# Fitting a nanobody to the acidic and aromatic surface of ClpS

This site on ClpS, a bacterial adaptor of the ATP-dependent Clp protease, posed a mixed chemical problem. Aromatic side chains, which suit nonpolar partners, lay among carboxylates, which need water or hydrogen bonds. A nanobody had to cover the former without stranding the latter.

Target sequence: MPEAPDVQKIERPTESPSRETEESLDEPWHVILYNDEIHTFDEVIGQLIKATGCSRGRAEDLAWTVHTKGKAEVFSGTFEECLRVEGVLAEIGLVTEIRG

Starting nanobody: EVQLVESGGGLVQPGGSLRLSCAASGFTFGDHVMSWVRQAPGKGLEWVATISSSSKHIYYVDSVKGRFTISRDNAKKSLYLQMNSLRAEDTAVYYCARDISIGAVLTGHPYPAHRGQGTLVTVSS

The predicted pose of the binder on its target:
């Protein structure tokens, strides 16, 4: 009698539904800021301080990351907080994205 | 009334050195990114160097790395460019600029909102 191995379930590659966890819903949403050719460093730094309340030093670090890497994560929090931050950044036309 | 006044330009032989200064007034100097840009005869503006308000971040165009040093003294509201090992292609009018576009390094096209009158550097035998 064959005691077949139990591993023939590989019919589909699938899907281990990994976890859309509650943290996705509550806190680890992220605001990404993208580089552009229009805004200056001081404009970006000033708006980052306004939007997130971070220190000037942190805002400078973020602006330089945007400059050198093309984009930076500038804030993380709840989705509602990220919408507020994105709205403030958009006041001067900065290009952003919210990611879960 | 933002004012930026450059000085220290002059005639120098290849291999020589000059130190440019920029006196700033009319704004809170320590709150602003500062840059040097230059314009060679018959050419457009070229970005040279940028320094953050705390001096933590400093960037140079590749052609001057290792030869030029940007610095600032926020208490004296002054920006500096130490230029060593000068070459003929460094001949230009050098401008102190408040700020610079965040994309200027990638695009090569500076768009300073405020710059001074410039100081001429001529590198010639």
């Amino acid at each position: 009698m064959p005691e077949a191995p139990d591993v023939q379930k590989i019919e589909r590659p699938t899907e281990s539904p990994s976890r859309e966890t509650e943290e996705s819903l509550d806190e680890p949403w992220h605001v990404i800021l993208y580089n552009d050719e229009i805004h200056t460093f001081d404009e970006v730094i000033g708006q980052l301080i306004k939007a997130t309340g971070c220190s000037r030093g942190r805002a400078e670090d973020l602006a330089w990351t945007v400059h050198t890497k093309g984009k930076a994560e500038v804030f993380s929090g709840t989705f509602e907080e990220c919408l507020r931050v994105e709205g403030v950044l958009a006041e001067i036309g900065l290009v952003t994205e919210i990611r879960g | 009334e933002v004012q930026l006044v450059e000085s220290g330009g002059g005639l120098v032989q290849p291999g020589g050195s000059l130190r440019l200064s920029c006196a700033a007034s009319g704004f809170t100097f320590g709150d602003h990114v500062m840059s040097w840009v230059r314009q060679a005869p018959g050419k457009g503006l070229e970005w040279v160097a940028t320094i953050s308000s705390s001096s933590k971040h400093i960037y140079y165009v590749d052609s001057v790395k290792g030869r030029f040093t940007i610095s600032r003294d926020n208490a004296k509201k002054s920006l500096y460019l130490q230029m060593n090992s000068l070459r003929a292609e460094d001949t230009a009018v050098y401008y102190c600029a408040r700020d610079i576009s965040i994309g200027a390094v990638l695009t090569g096209h500076p768009y300073p909102a405020h710059r001074g009158q410039g100081t001429l550097v001529t590198v010639s035998s």

All structures and binding effects described here were computed, and none were measured. Numbering runs sequentially along each chain and follows no antibody scheme. Each design was made from the parent sequence, meaning the best one up to that point.

## CDR1, CDR2 and the base of CDR3

Valine in place of the binder's His57, with asparagine in place of Leu106 — predicted call: worse. His57, in CDR2, had hydrogen-bonded to target Asp61 and rested against target Trp64, while Leu106, in CDR3, only grazed the target. Valine could not supply that hydrogen bond, a possible cause, but the variant could not be placed reliably.

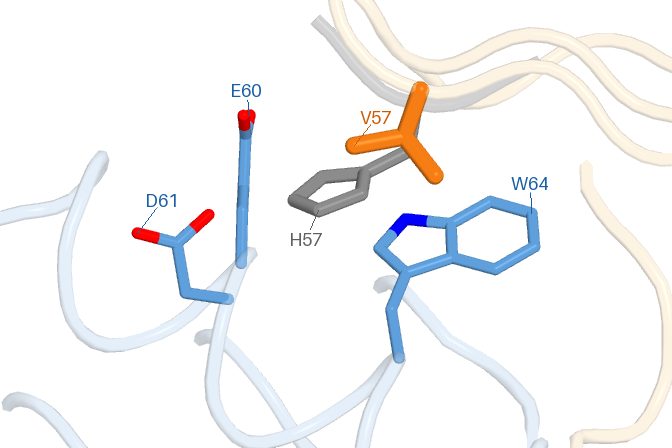
Valine (orange) in place of binder His57 (gray), with target Glu60, Asp61 and Trp64 in blue. In every panel, a dashed line is a polar contact in that particular model; the description keeps to bonds found in a majority of the models.

Relative to the parent sequence, a binder with tyrosines in place of His32 and Ser53 was predicted to bind far worse. His32, in CDR1, had hydrogen-bonded to target Asp42, and Ser53, in CDR2, to target Glu60. The larger rings may have disrupted these pairings, although their arrangement was uncertain.

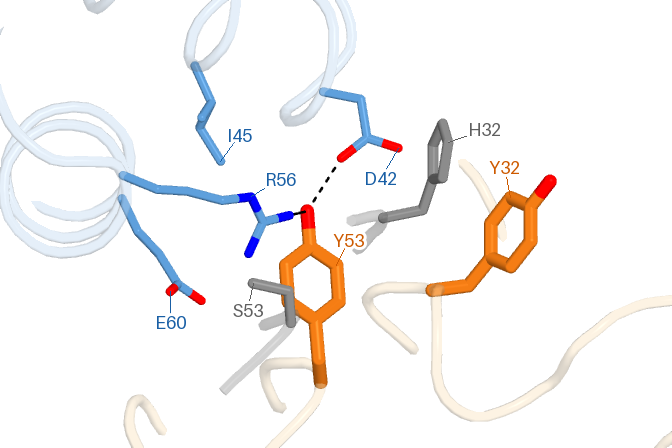
Tyrosines in place of binder His32 and Ser53, with target Asp42, Ile45, Arg56 and Glu60.

The variant with tyrosine in place of His32 and leucine in place of Val33 showed a large loss in computed affinity. Binder Val33 had touched target Phe41 while its backbone bonded to target Asp42. No dependable structure emerged, so crowding of CDR1 was only an inference.

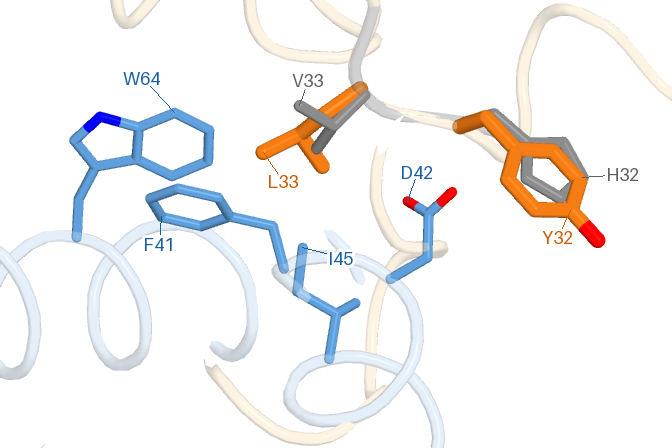
Tyrosine and leucine in place of binder His32 and Val33, overlaid on the parent's pose, with target Phe41 and Asp42.

Tyrosine in place of the binder's His57, with tryptophan in place of Asp99 — predicted call: far worse. Asp99, at the base of CDR3, had hydrogen-bonded to target Thr40 and to the backbone of target Phe41 and Asp42. An indole could hardly accept those bonds, though the binding mode was unresolved and either mutation could have contributed.

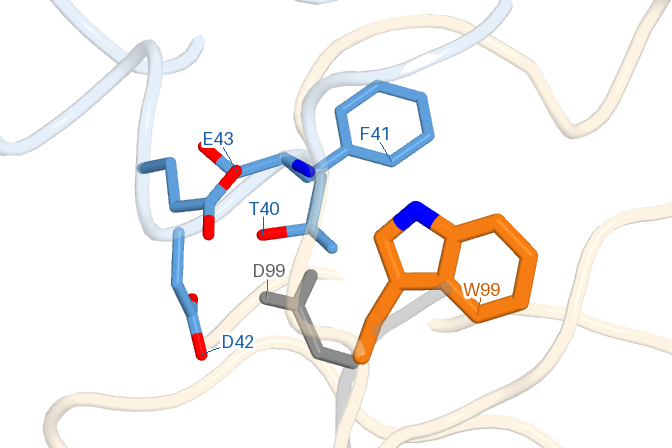
Tryptophan in place of binder Asp99, overlaid on the parent's pose, with target Thr40 through Glu43.

With aspartate in place of Ser101, the binder was expected to bind worse than its parent. This CDR3 serine had brushed the target around His39, whereas the aspartate held no stable contact. The nanobody shifted, losing the backbone bond from its Ile100 to target Phe41 and the packing of its His32 and Asp99 against target Asp42. New contacts from binder Val33 to target Asp42 and binder Ser53 to target Arg56 apparently did not compensate.

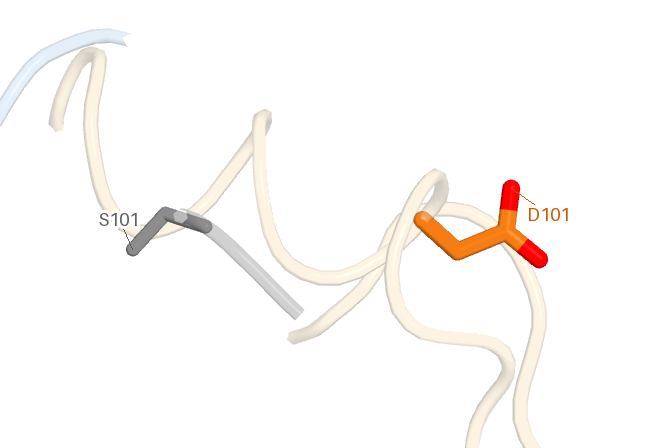
Aspartate in place of binder Ser101, with the parent overlaid on the new pose.

The variant with phenylalanine in place of His57 and lysine in place of Asp99 suffered a large predicted loss in affinity. Its placement was unreliable, but both mutations removed hydrogen-bonding groups that the parent had used. Lysine also offered a donor where the target's backbone presumably needed an acceptor.

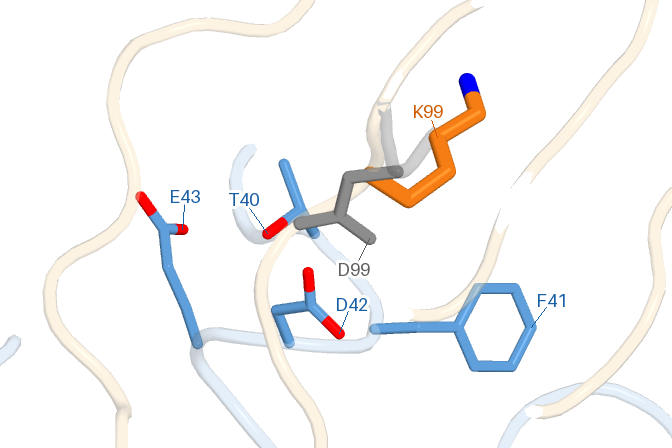
Lysine in place of binder Asp99, overlaid on the parent's pose, with target Thr40 through Glu43.

Tyrosine in place of the binder's Ser53, with isoleucine in place of Val105 — predicted call: worse. Ser53 had bonded to target Glu60, and Val105, in CDR3, had leaned on target His67. Both mutations added bulk, and without a trustworthy structure this design could not separate their effects.

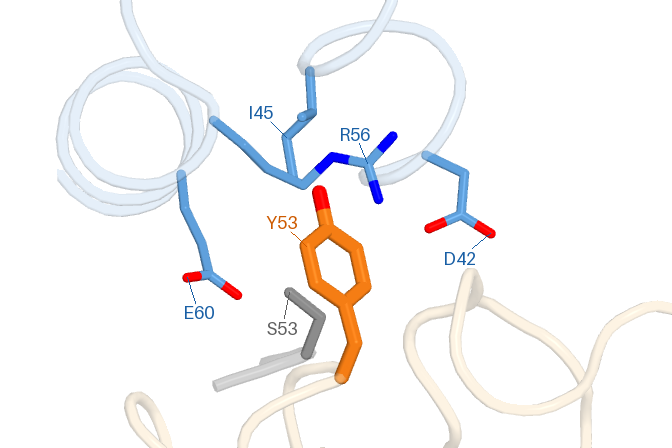
Tyrosine in place of binder Ser53, with target Asp42, Ile45, Arg56 and Glu60.

Relative to the parent sequence, histidine in place of binder Asp99 gave far weaker predicted binding. The complex was uncertain, but this mutation stood alone. A small carboxylate suits the exposed backbone amides at the start of a helix, and that benefit seemed to outweigh any repulsion from target Asp42.

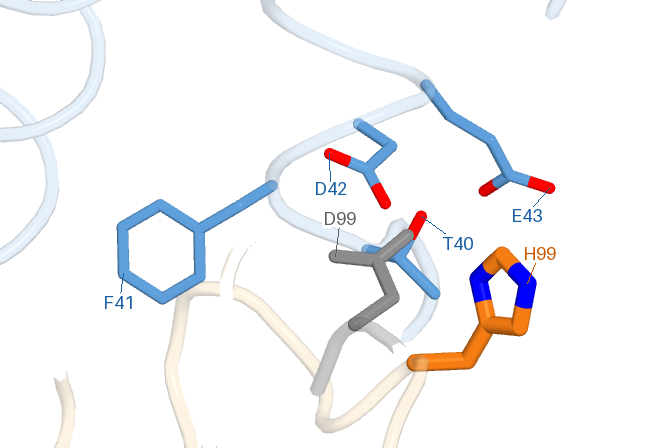
Histidine in place of binder Asp99, with target Thr40 through Glu43.

The variant with threonine in place of Ser101 showed essentially no change in modelled affinity and was not kept. Like serine, threonine only skimmed the target between Glu37 and Phe41. Binder Ser53 gained a hydrogen bond to target Arg56, without evident benefit.

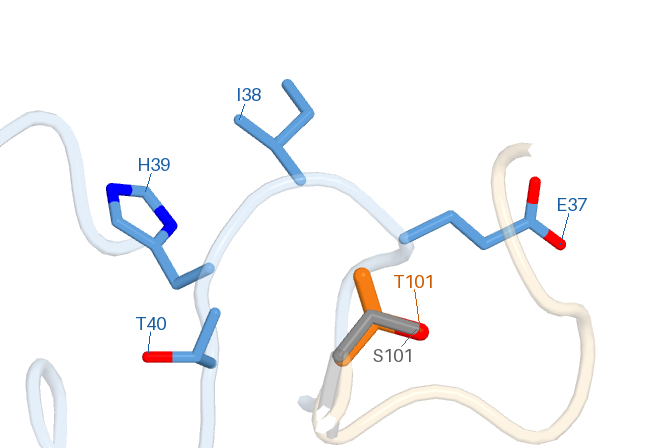
Threonine in place of binder Ser101, with target Glu37 through Thr40.

Lysine in place of the binder's Asp31, with leucine in place of His57 — predicted call: worse. The backbone of Asp31, in CDR1, had bonded to target Arg56. Lysine may have repelled that arginine, and leucine could not hydrogen-bond to target Asp61, but the structure was too doubtful to confirm either explanation.

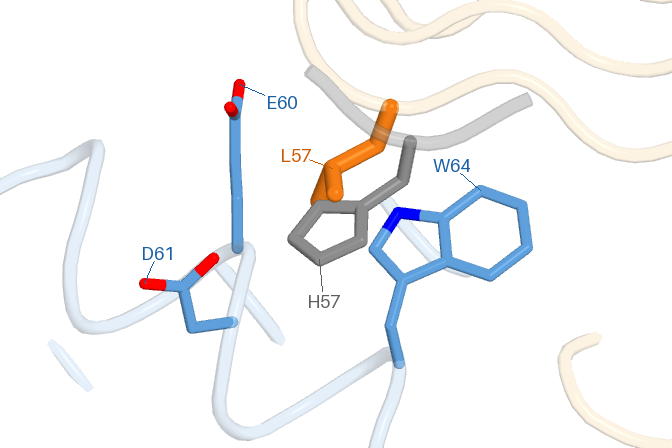
Leucine in place of binder His57, with target Glu60, Asp61 and Trp64.

## Around target Phe41

With isoleucine alone in place of Val105, the binder was predicted to bind better, and it became the parent sequence. Valine had met target His67, whereas the longer isoleucine reached target Phe41. Binder Gly103 gained a backbone bond to target Glu37, and binder Leu106 settled against the same residue, while binder Ile102 left target Val44, Ala63 and Val66. The result pointed to tyrosine at 53 as the liability in the earlier pairing.

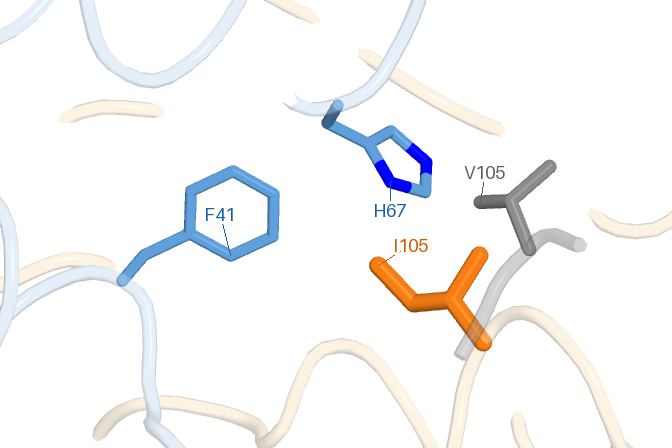
Isoleucine in place of binder Val105, with target Phe41 and His67.

The variant with phenylalanine in place of Ser52 and lysine in place of His109 gained computed affinity, and both mutations were carried forward. In CDR2, serine had touched only target Trp64, while phenylalanine also lay against target Phe41, Ile45 and Glu60. Binder position 109, in CDR3, made no lasting contact before or after. Added nonpolar burial was therefore the likelier explanation, although neither mutation was tested alone.

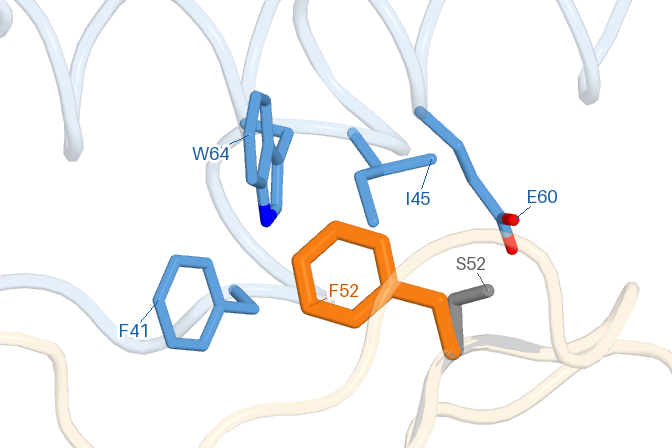
Phenylalanine in place of binder Ser52, with target Phe41, Ile45, Glu60 and Trp64.

Tyrosine in place of the binder's Phe52 — predicted call: far worse. The only addition was a hydroxyl, which may have lacked room or a hydrogen-bond partner among the ring's largely nonpolar neighbours. The modelled complex was too uncertain to tell.

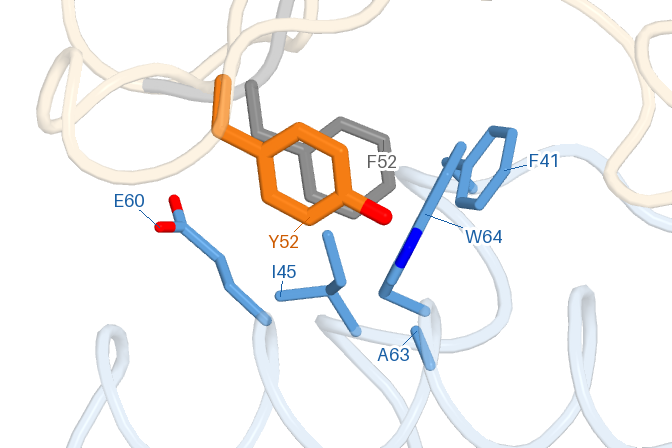
Tyrosine in place of binder Phe52, with target Phe41, Ile45, Glu60, Ala63 and Trp64.

Relative to the parent sequence, a binder with tyrosine in place of Val33 was expected to bind far worse. Valine had fitted against target Phe41 and Asp42. As with leucine earlier, no convincing placement emerged, consistent with limited space here.

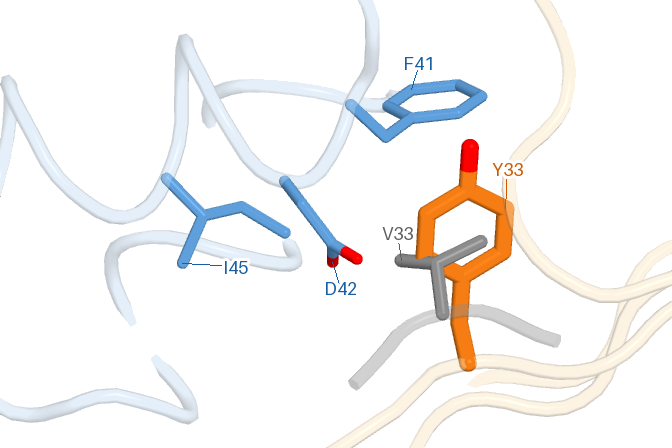
Tyrosine in place of binder Val33, with target Phe41, Asp42 and Ile45.

## The polar rim

The variant with aspartate in place of Ser101 and arginine in place of Tyr111 gained predicted affinity and became the parent sequence. In CDR3, position 101 still just brushed target His39 and Thr40, and position 111 still had no persistent partner. Binder Ile102 gained contact with target His67. Aspartate alone had been unfavorable in the starting sequence, so the arginine or the intervening mutations presumably mattered, but the contacts did not explain how.

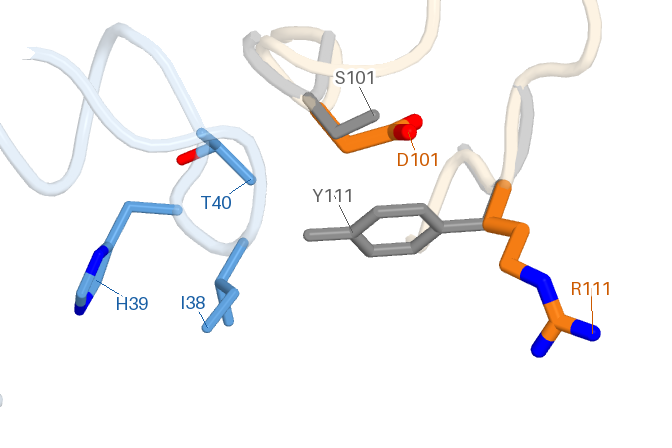
Aspartate and arginine in place of binder Ser101 and Tyr111, with target Ile38, His39 and Thr40.

Glutamate in place of the binder's Asp31, with arginine in place of Ser53 — predicted call: far worse. Ser53 had hydrogen-bonded to target Arg56 and Glu60. Arginine lost those bonds and pressed its positive charge against target Arg56, while binder position 31 lost its backbone bond to that residue. Repulsion and lost hydrogen bonds plausibly both contributed, and CDR3 contacts also rearranged.

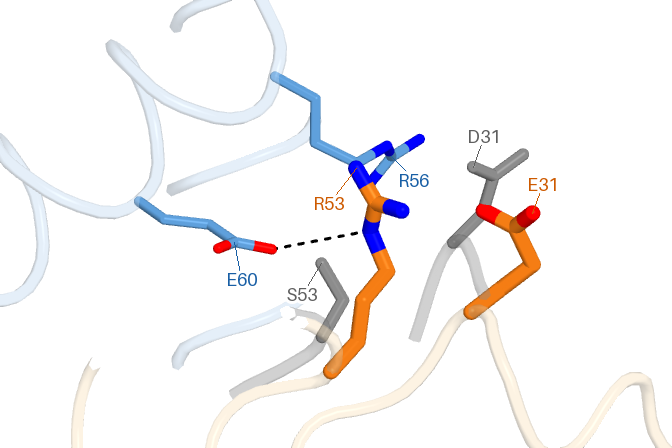
Glutamate and arginine in place of binder Asp31 and Ser53, with target Arg56 and Glu60.

## The whole interface

The best design carried Phe52, Asp101, Ile105, Lys109 and Arg111. It was predicted to bind far better than the starting nanobody, with a confidently modelled interface.

Final sequence: EVQLVESGGGLVQPGGSLRLSCAASGFTFGDHVMSWVRQAPGKGLEWVATIFSSSKHIYYVDSVKGRFTISRDNAKKSLYLQMNSLRAEDTAVYYCARDIDIGAILTGKPRPAHRGQGTLVTVSS

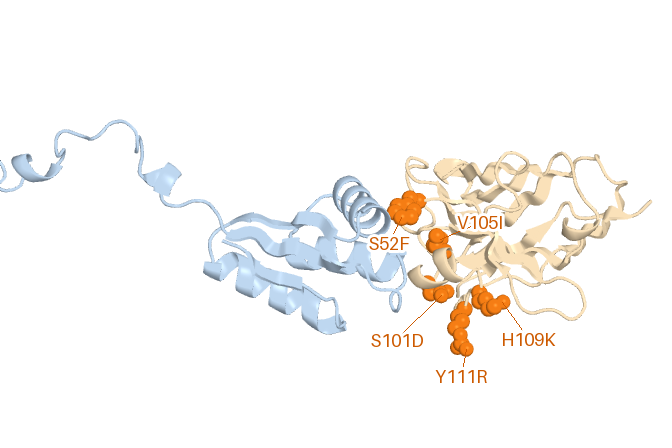
The final complex, with the target pale blue, the binder pale orange and the mutated side chains as orange spheres.

The predictions favored surrounding target Phe41 with nonpolar binder side chains: compact Val33, Phe52, and isoleucines at 100, 102 and 105. Binder His57 and Tyr59 covered target Trp64, and the CDR3 backbone paired with that of target Glu37, His39 and Phe41.

Among the binder's polar positions, they favored aspartate at 99 to cap the target helix and a small hydroxyl at 53 to bridge target Arg56 and Glu60. Binder His32 partnered target Asp42, and binder Lys56 and His57 partnered target Asp61. Every design replacing either histidine fared worse, though always alongside a second mutation.

They disfavored replacing binder Asp99, adding a hydroxyl to binder Phe52, and enlarging binder positions 33 or 53. Despite the site's acidity, designs that put new positive charge at binder position 31, 53 or 99, each with a second mutation, were all predicted to bind worse.